# Design review: a minibinder against a PemK-like toxin

The site on this target, a PemK-like addiction module toxin from Lactobacillaceae, posed a mixed chemical problem. Aromatic rings lay among lysines and arginines, so a binder had to cover nonpolar surface while leaving the positive charges paired or solvated.

Target sequence: MRTNDLVSLYVSFVETNGGKSRPVLIRRVSEQKVEAFKITSQYEKKSAYIKQQYYPIQDWQSAGLKKPSWVDLGNIYRFPKAGLNFKEIGHLSKLDQNKISDFTLDLKSKRRGKGQKIIQQRSSKRKHKEFKNS

Starting binder, 70 residues: MPYSLMELLDMAHESKEGAEIFYRMTDNPEIKDALRKMIAMAMDLTDMDAYDDLQERLVKLVEEEKAAQQ

Structure prediction before any mutation:
């Protein structure tokens, strides 16, 4: 399992004895953790606001998916690597890898612009004093 | 208030720190509750359905508050 693989993860619910398998796009595999994005075919019921973070997979058939699907690029989910129950689905096309990279940058730019500006202003006030030319 | 409700919503969806800012700035107890749960889950985000439901709930609550402020 590696970056840009699609896998089905079996996730047990803590409050019940049940669980669900869900398709995810692998973002990163470290020594102890797997980071992934959620994949879903249920786009139409989402609010307009949340739809902004959903990427429509172009080559979903070659990626091993059975129907048109979206990646939720707004949230990264993290799972312990040890004992992770998964099944391989496929691998993301190069086209979709490139488009996801662009989509992610655009989404971050839109949302981070205001939040980062505020955080930077607070940091600048704390560190400011020693800089010349002001 | 230096931010609009939509600006605060954007910040909360961008990062845990943005959610903490919104939490401090709102007097709406339902929004505070949703943000508190999102902040707690952001530390080790594993439950995809629960987090998705919280994000949609927050969007709905913000839209309702925005409408009520007209």
């Amino acid at each position: 399992m590696r970056t840009n693989d699609l896998v089905s993860l079996y996730v047990s619910f803590v409050e019940t004895n049940g669980g669900k398998s869900r398709p995810v796009l692998i973002r990163r595999v470290s020594e102890q953790k797997v980071e992934a994005f959620k994949i879903t075919s249920q786009y139409e019921k989402k609010s307009a606001y949340i739809k902004q973070q959903y990427y429509p997979i172009q080559d979903w058939q070659s990626a091993g998916l059975k129907k048109p699907s979206w990646v939720d690029l707004g949230n990264i989910y993290r799972f312990p690597k040890a004992g992770l129950n998964f099944k391989e689905i496929g691998h993301l096309s190069k086209l979709d890898q490139n488009k996801i990279s662009d989509f992610t940058l655009d989404l971050k730019s839109k949302r981070r612009g205001k939040g980062q500006k505020i955080i930077q202003q607070r940091s600048s006030k704390r560190k400011h004093k020693e800089f010349k030319n002001s | 208030m230096p931010y609009s409700l939509m600006e605060l919503l954007d910040m909360a969806h961008e990062s845990k720190e943005g959610a903490e800012i919104f939490y401090r700035m709102t007097d709406n107890p339902e929004i505070k509750d949703a943000l508190r749960k999102m902040i707690a889950m952001a530390m080790d985000l594993t439950d995809m359905d629960a987090y998705d439901d919280l994000q949609e709930r927050l969007v709905k609550l913000v839209e309702e508050e925005k409408a009520a402020q007209q």

Every structure and effect on binding described here was computed, and none was measured. Each candidate was made from the running best, initially the starting binder.

## 1. Asp10Trp

Bearing Asp10Trp, the binder was predicted to bind less strongly. In binder helix 1, aspartate had hydrogen-bonded to target Tyr49 and touched Arg111. Tryptophan lay against target Arg111 and Arg112 but gave up that hydrogen bond, a possible cause of the loss. The salt bridge from binder Glu14 to target Arg112 also disappeared.

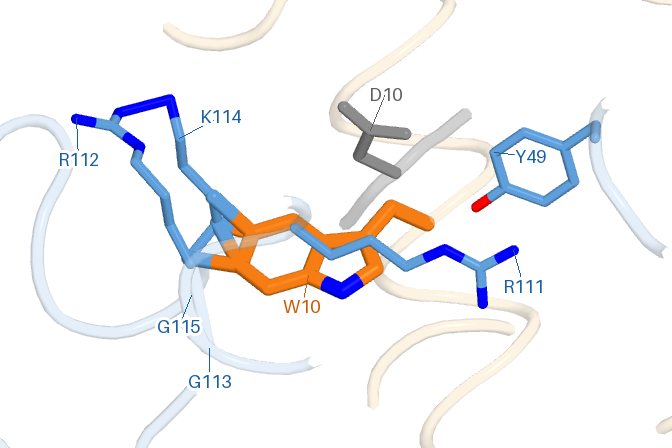
Asp10Trp, with the old side chain gray, the new one orange, and target residues including Tyr49, Arg111 and Arg112 blue. Only one of the repeated predictions is pictured each time, with dashes for its possible hydrogen bonds; the text goes by what most predictions agree on, which may be fewer bonds.

## 2. Leu9Lys + Glu14Asp + Asp44Ala

The modelled complex with Leu9Lys + Glu14Asp + Asp44Ala was far looser than with the running best, and the binder could not be placed reliably. Binder Leu9 had rested on target Tyr49, Glu14 had paired with target Arg112, and Asp44 had no steady partner. Putting a charge at a nonpolar contact may have hurt, but no change was isolated.

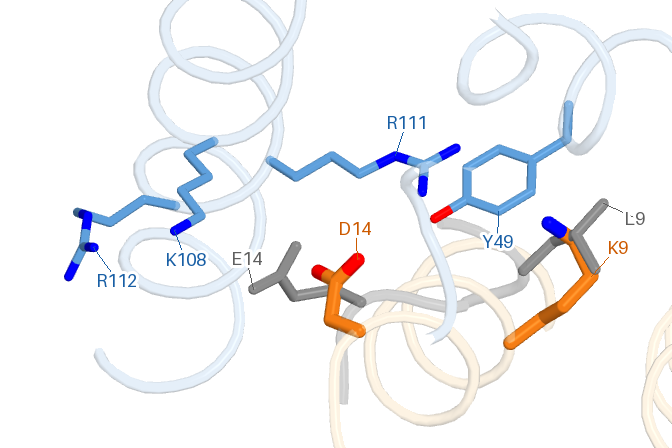
Glu14Asp and Leu9Lys with target Tyr49, Lys108, Arg111 and Arg112.

## 3. Asp44Glu

Predicted binding moved downward after Asp44Glu. Neither acid at this loop position held a steady contact, and binder Asp47 newly touched target Phe13. The contacts did not explain the loss.

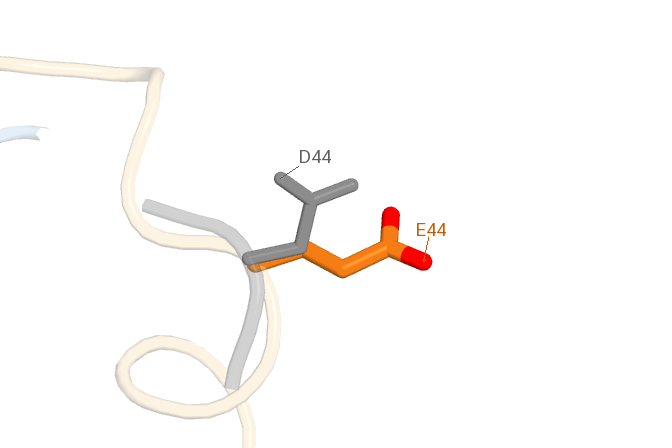
Asp44Glu, with the old binder laid onto the new pose.

## 4. Glu7Trp

For Glu7Trp, the computed result was a loss of binding. The helix 1 glutamate had only grazed target Lys114, whereas tryptophan settled against target Ile118. The binder shifted and its Glu14 salt bridge opened, suggesting that the bulky ring made its contact at the expense of the overall fit.

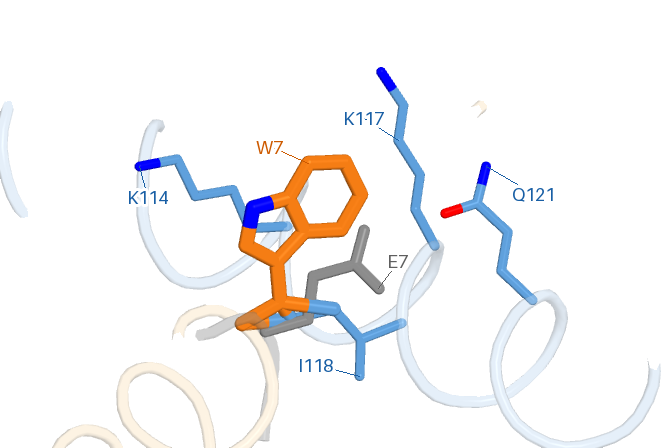
Glu7Trp near target Lys114 and Ile118, with the old binder overlaid on the new pose.

## 5. Asp10Glu + Met11Leu + Leu45Phe

The Asp10Glu + Met11Leu + Leu45Phe candidate was expected to bind less avidly than the running best. Binder Glu10 touched target Tyr49 and Arg111 without aspartate's hydrogen bond, and position 11 remained unengaged. In the binder loop, Phe45 still met target Tyr77 but lost the backbone hydrogen bond to Arg78. New contacts from binder His13 to target Gln53 and binder Asp47 to target Phe13 apparently did not compensate.

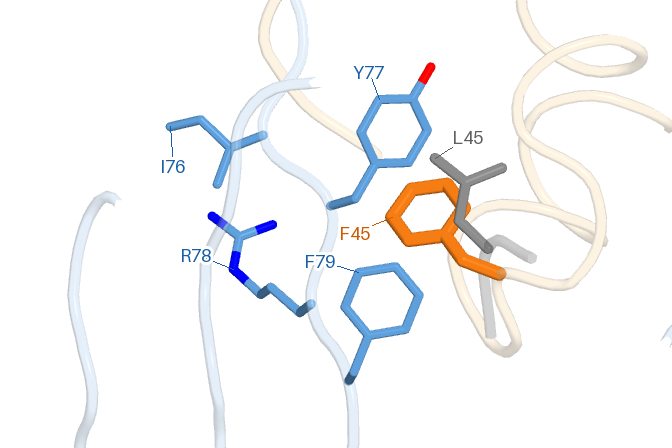
Leu45Phe near target Tyr77, Arg78 and Phe79, with the old binder overlaid on the new pose.

## 6. Met11His

With Met11His, the binder was predicted to bind less strongly. Methionine in helix 1 had no steady partner, while histidine reached target Ile118, and binder Glu14 lost its salt bridge. As with Glu7Trp, reaching this isoleucine brought no net benefit.

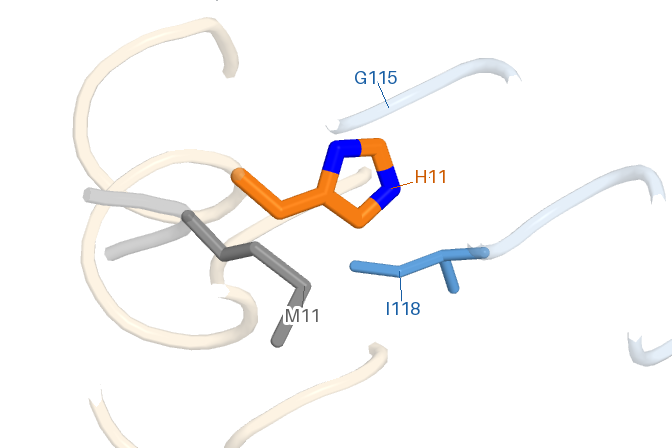
Met11His with target Gly115 and Ile118.

## 7. Met48Val

The Met48Val complex was modelled as looser than that of the running best. From binder helix 4, methionine had spanned target Arg22, Val24, Lys38, Tyr77 and Phe79. Valine kept only Lys38 and Tyr77, and the binder shifted. The short, branched side chain probably could not fill this pocket.

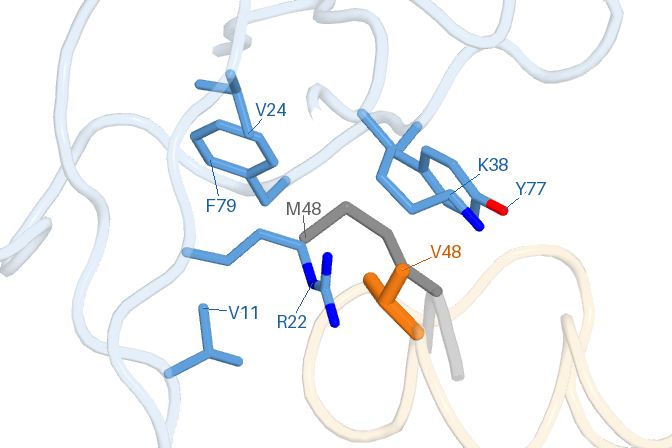
Met48Val among target Arg22, Val24, Lys38, Tyr77 and Phe79.

## 8. Thr46Val

After Thr46Val, computed binding fell. The loop threonine had leaned on target Phe79, but valine, despite its similar shape, only brushed that ring and its neighbours. Binder Asp47 gained contact with target Phe13, and the binder's Glu14 salt bridge was lost. Looser loop packing may have been responsible.

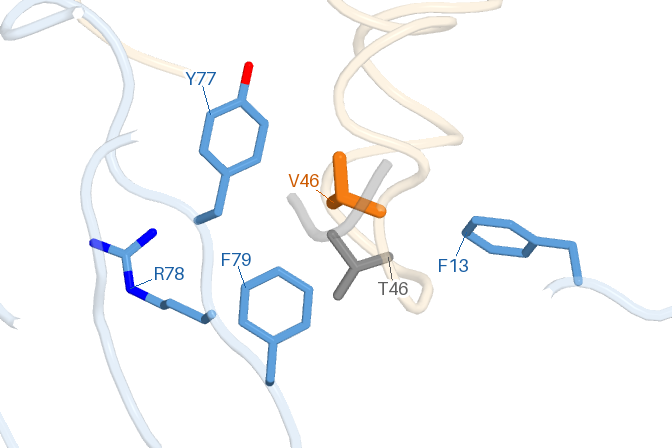
Thr46Val with target Phe13, Tyr77, Arg78 and Phe79.

## 9. Glu7Ala

The predicted result for Glu7Ala was parity with the running best, and the change was not kept. A glancing contact with target Lys114 became one with Ile118, while binder Tyr3 picked up target Ile119. The glutamate seemed to contribute little.

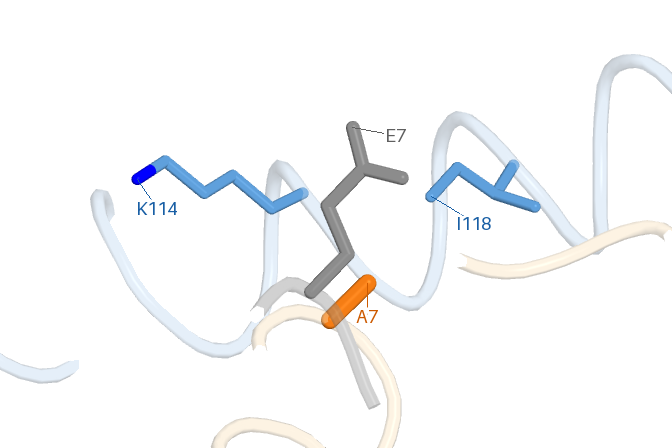
Glu7Ala with target Lys114 and Ile118.

## 10. Leu9Phe + His13Trp + Asp52Trp

The Leu9Phe + His13Trp + Asp52Trp candidate was expected to bind far less avidly, and no dependable binding arrangement emerged. Binder Leu9 and His13 had both touched target Tyr49. In helix 4, binder Asp52 had formed salt bridges with target Lys38 and Lys46 and a hydrogen bond with Tyr54. Removing that network was plausibly costly, though crowding around Tyr49 could also have contributed.

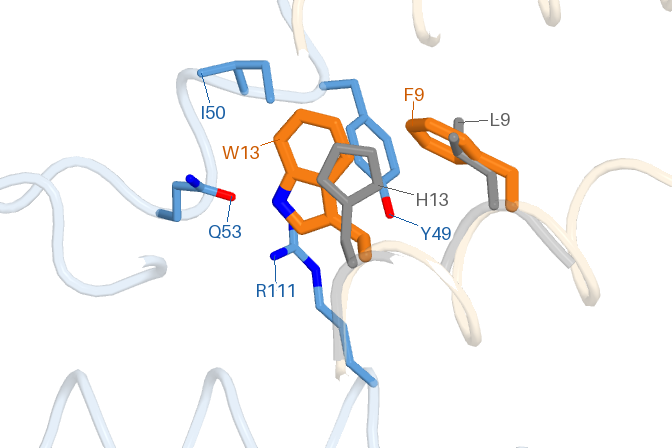
His13Trp and Leu9Phe laid onto the earlier pose, with target Tyr49, Ile50, Gln53 and Arg111.

## 11. Met48Asn

Bearing Met48Asn, the binder was predicted to bind far less strongly, and its position on the target became uncertain. A short polar amide was probably a poor substitute for methionine against target Val24, Tyr77 and Phe79. Valine, which cost less, had at least been nonpolar.

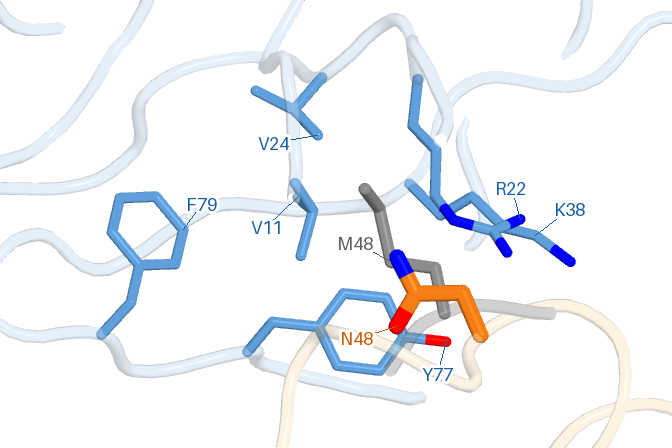
Met48Asn among target Arg22, Val24, Lys38, Tyr77 and Phe79.

## 12. Leu45Ala + Asp47Met + Met48Ile

The computed complex with Leu45Ala + Asp47Met + Met48Ile was far looser. Binder Ile48 missed target Val24 and Phe79, Ala45 moved onto target Phe79, and Met47 found no steady partner. As the binder slid, its Met43 took over Leu45's contacts with target Tyr77 and the Arg78 backbone, and its Glu14 salt bridge broke. The loop appeared to have slipped out of register, though no single change could be blamed.

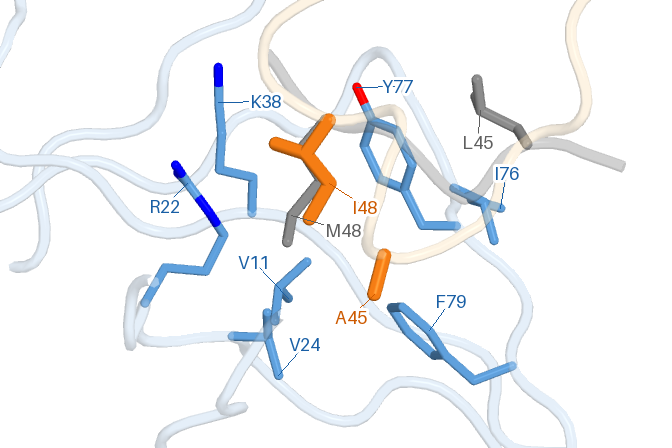
Met48Ile and Leu45Ala with target Arg22, Val24, Lys38, Tyr77 and Phe79.

## 13. Glu14Ala

Predicted binding moved upward after Glu14Ala, and this candidate became the running best. The helix 1 salt bridge to target Arg112 was gone, but binder Ala14 and His13 both now rested against target Arg111. The small, helix-favouring residue may have allowed closer packing. The bridge was evidently dispensable, so its loss alone was a weak explanation for earlier setbacks.

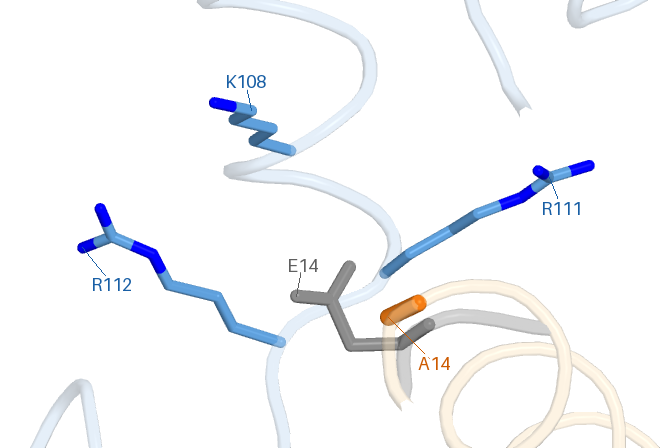
Glu14Ala with target Lys108, Arg111 and Arg112.

## 14. Pro2Lys + His13Phe + Tyr51Phe

For Pro2Lys + His13Phe + Tyr51Phe, the computed result was a gain over the running best, and all three changes were carried forward. Binder Phe13 kept histidine's contacts with target Tyr49 and Arg111 and added Ile50, a plausible benefit of a less polar ring. Binder Lys2, like proline, had no steady partner, and Phe51 retained contact with target Asn75. Binder Asp49 also recovered its original salt bridge to target Lys20. The gain belonged to the combination.

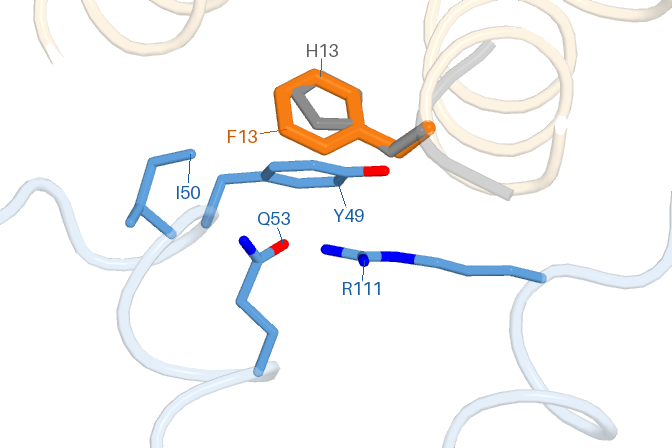
His13Phe with target Tyr49, Ile50, Gln53 and Arg111.

## 15. Leu9Phe

The Leu9Phe candidate was expected to bind less avidly than the running best. Phenylalanine met target Tyr49 as leucine had, but binder Met6, a helical turn away, lost its own contact with that ring. The larger side chain probably crowded its neighbour out.

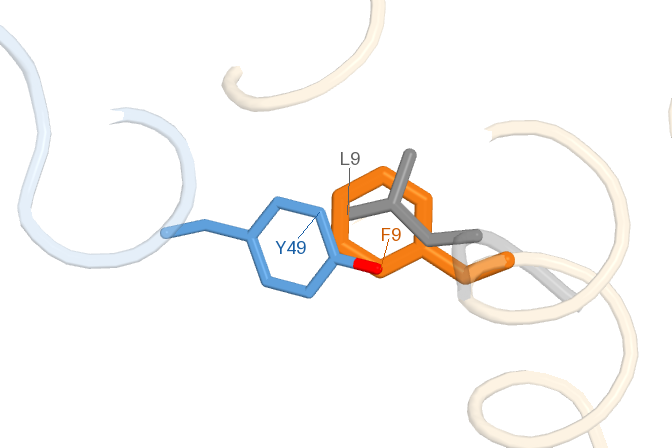
Leu9Phe with target Tyr49.

## 16. Phe13Val

With Phe13Val, the binder was predicted to bind far less strongly. Valine still touched target Tyr49 and Arg111 but no longer reached Ile50, and a new salt bridge from binder Asp10 to target Lys114 did not make up the difference. This single change suggested that the position needed reach as well as hydrophobicity.

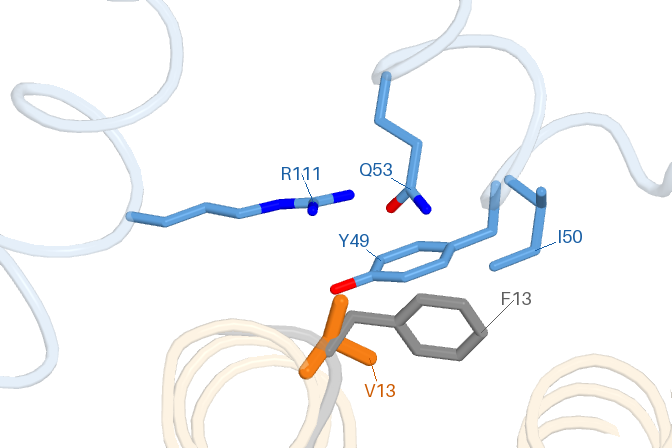
Phe13Val with target Tyr49, Ile50, Gln53 and Arg111.

## 17. Tyr3Asn + Leu9Tyr + Gln55Asp

The modelled complex with Tyr3Asn + Leu9Tyr + Gln55Asp was far looser. Binder Tyr3 had hydrogen-bonded to the backbone of target Gly115, Leu9 had touched target Tyr49, and Gln55 had hydrogen-bonded to target Asn75. The binder docked differently, with none of the replacements in steady contact, so their effects could not be separated.

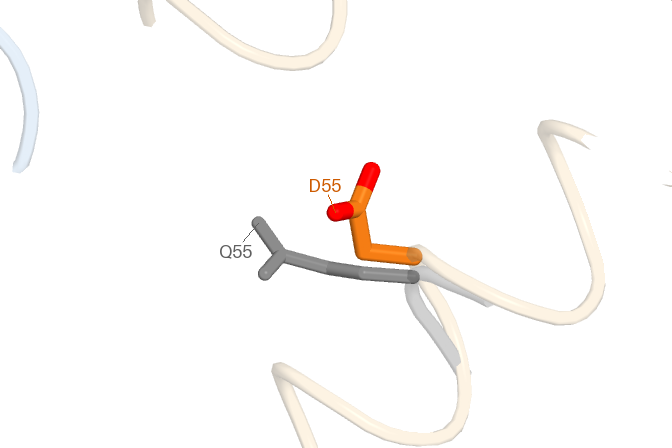
Gln55Asp, with the old binder laid onto the new pose.

## 18. Asp33Glu + Asp44Asn + Phe51Tyr

After Asp33Glu + Asp44Asn + Phe51Tyr, predicted binding stayed about level, and the running best stood. Position 33 in binder helix 3 remained unengaged, Asn44 gave up the salt bridge that Asp44 had by now formed with target Lys33, and Tyr51 still met target Asn75. Unless opposing effects cancelled, neither that bridge nor the ring hydroxyl mattered much.

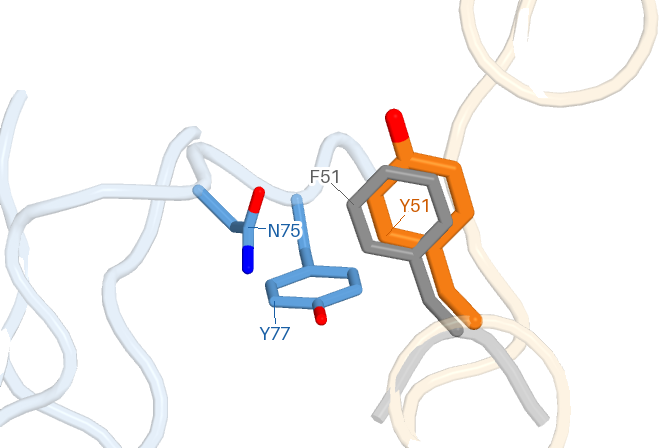
Phe51Tyr with target Asn75 and Tyr77.

## The resulting design

Candidate 14 was the overall best. It carried Pro2Lys + His13Phe + Glu14Ala + Tyr51Phe and was predicted to bind far better than the starting binder, with a confidently modelled interface.

Final sequence: MKYSLMELLDMAFASKEGAEIFYRMTDNPEIKDALRKMIAMAMDLTDMDAFDDLQERLVKLVEEEKAAQQ

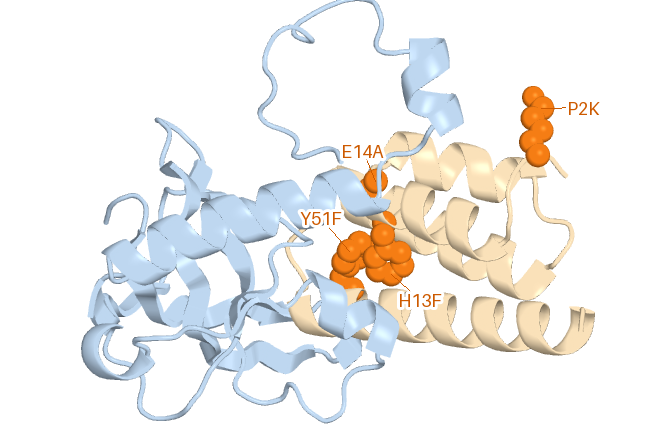
The final complex, with the target pale blue, the binder pale orange, and side chains that differ from the start as orange spheres.

## What this target wants from a binder

On binder helix 1, the predictions favoured nonpolar packing around target Tyr49, Ile50 and Arg111: methionine at 6, leucine at 9, phenylalanine at 13 and a small alanine at 14, with Asp10 supplying a hydrogen bond.

In the binder loop and helix 4, they favoured Leu45 and Thr46 along the target strand from Tyr77 to Phe79, and the long, flexible Met48 in the adjoining pocket. Binder Asp49 and Asp52 matched the target's positive charges, while Gln55 and Glu56 hydrogen-bonded to target Asn75 and Ser47, although none of these four was changed alone. Binder position 51 appeared to accept phenylalanine or tyrosine.

The predictions argued against branched or polar replacements at binder position 48, a short side chain at 13, and bulky rings at 7, 9 or 10. A new peripheral contact or salt bridge was no assurance of a gain, whereas preserving the central packing appeared essential.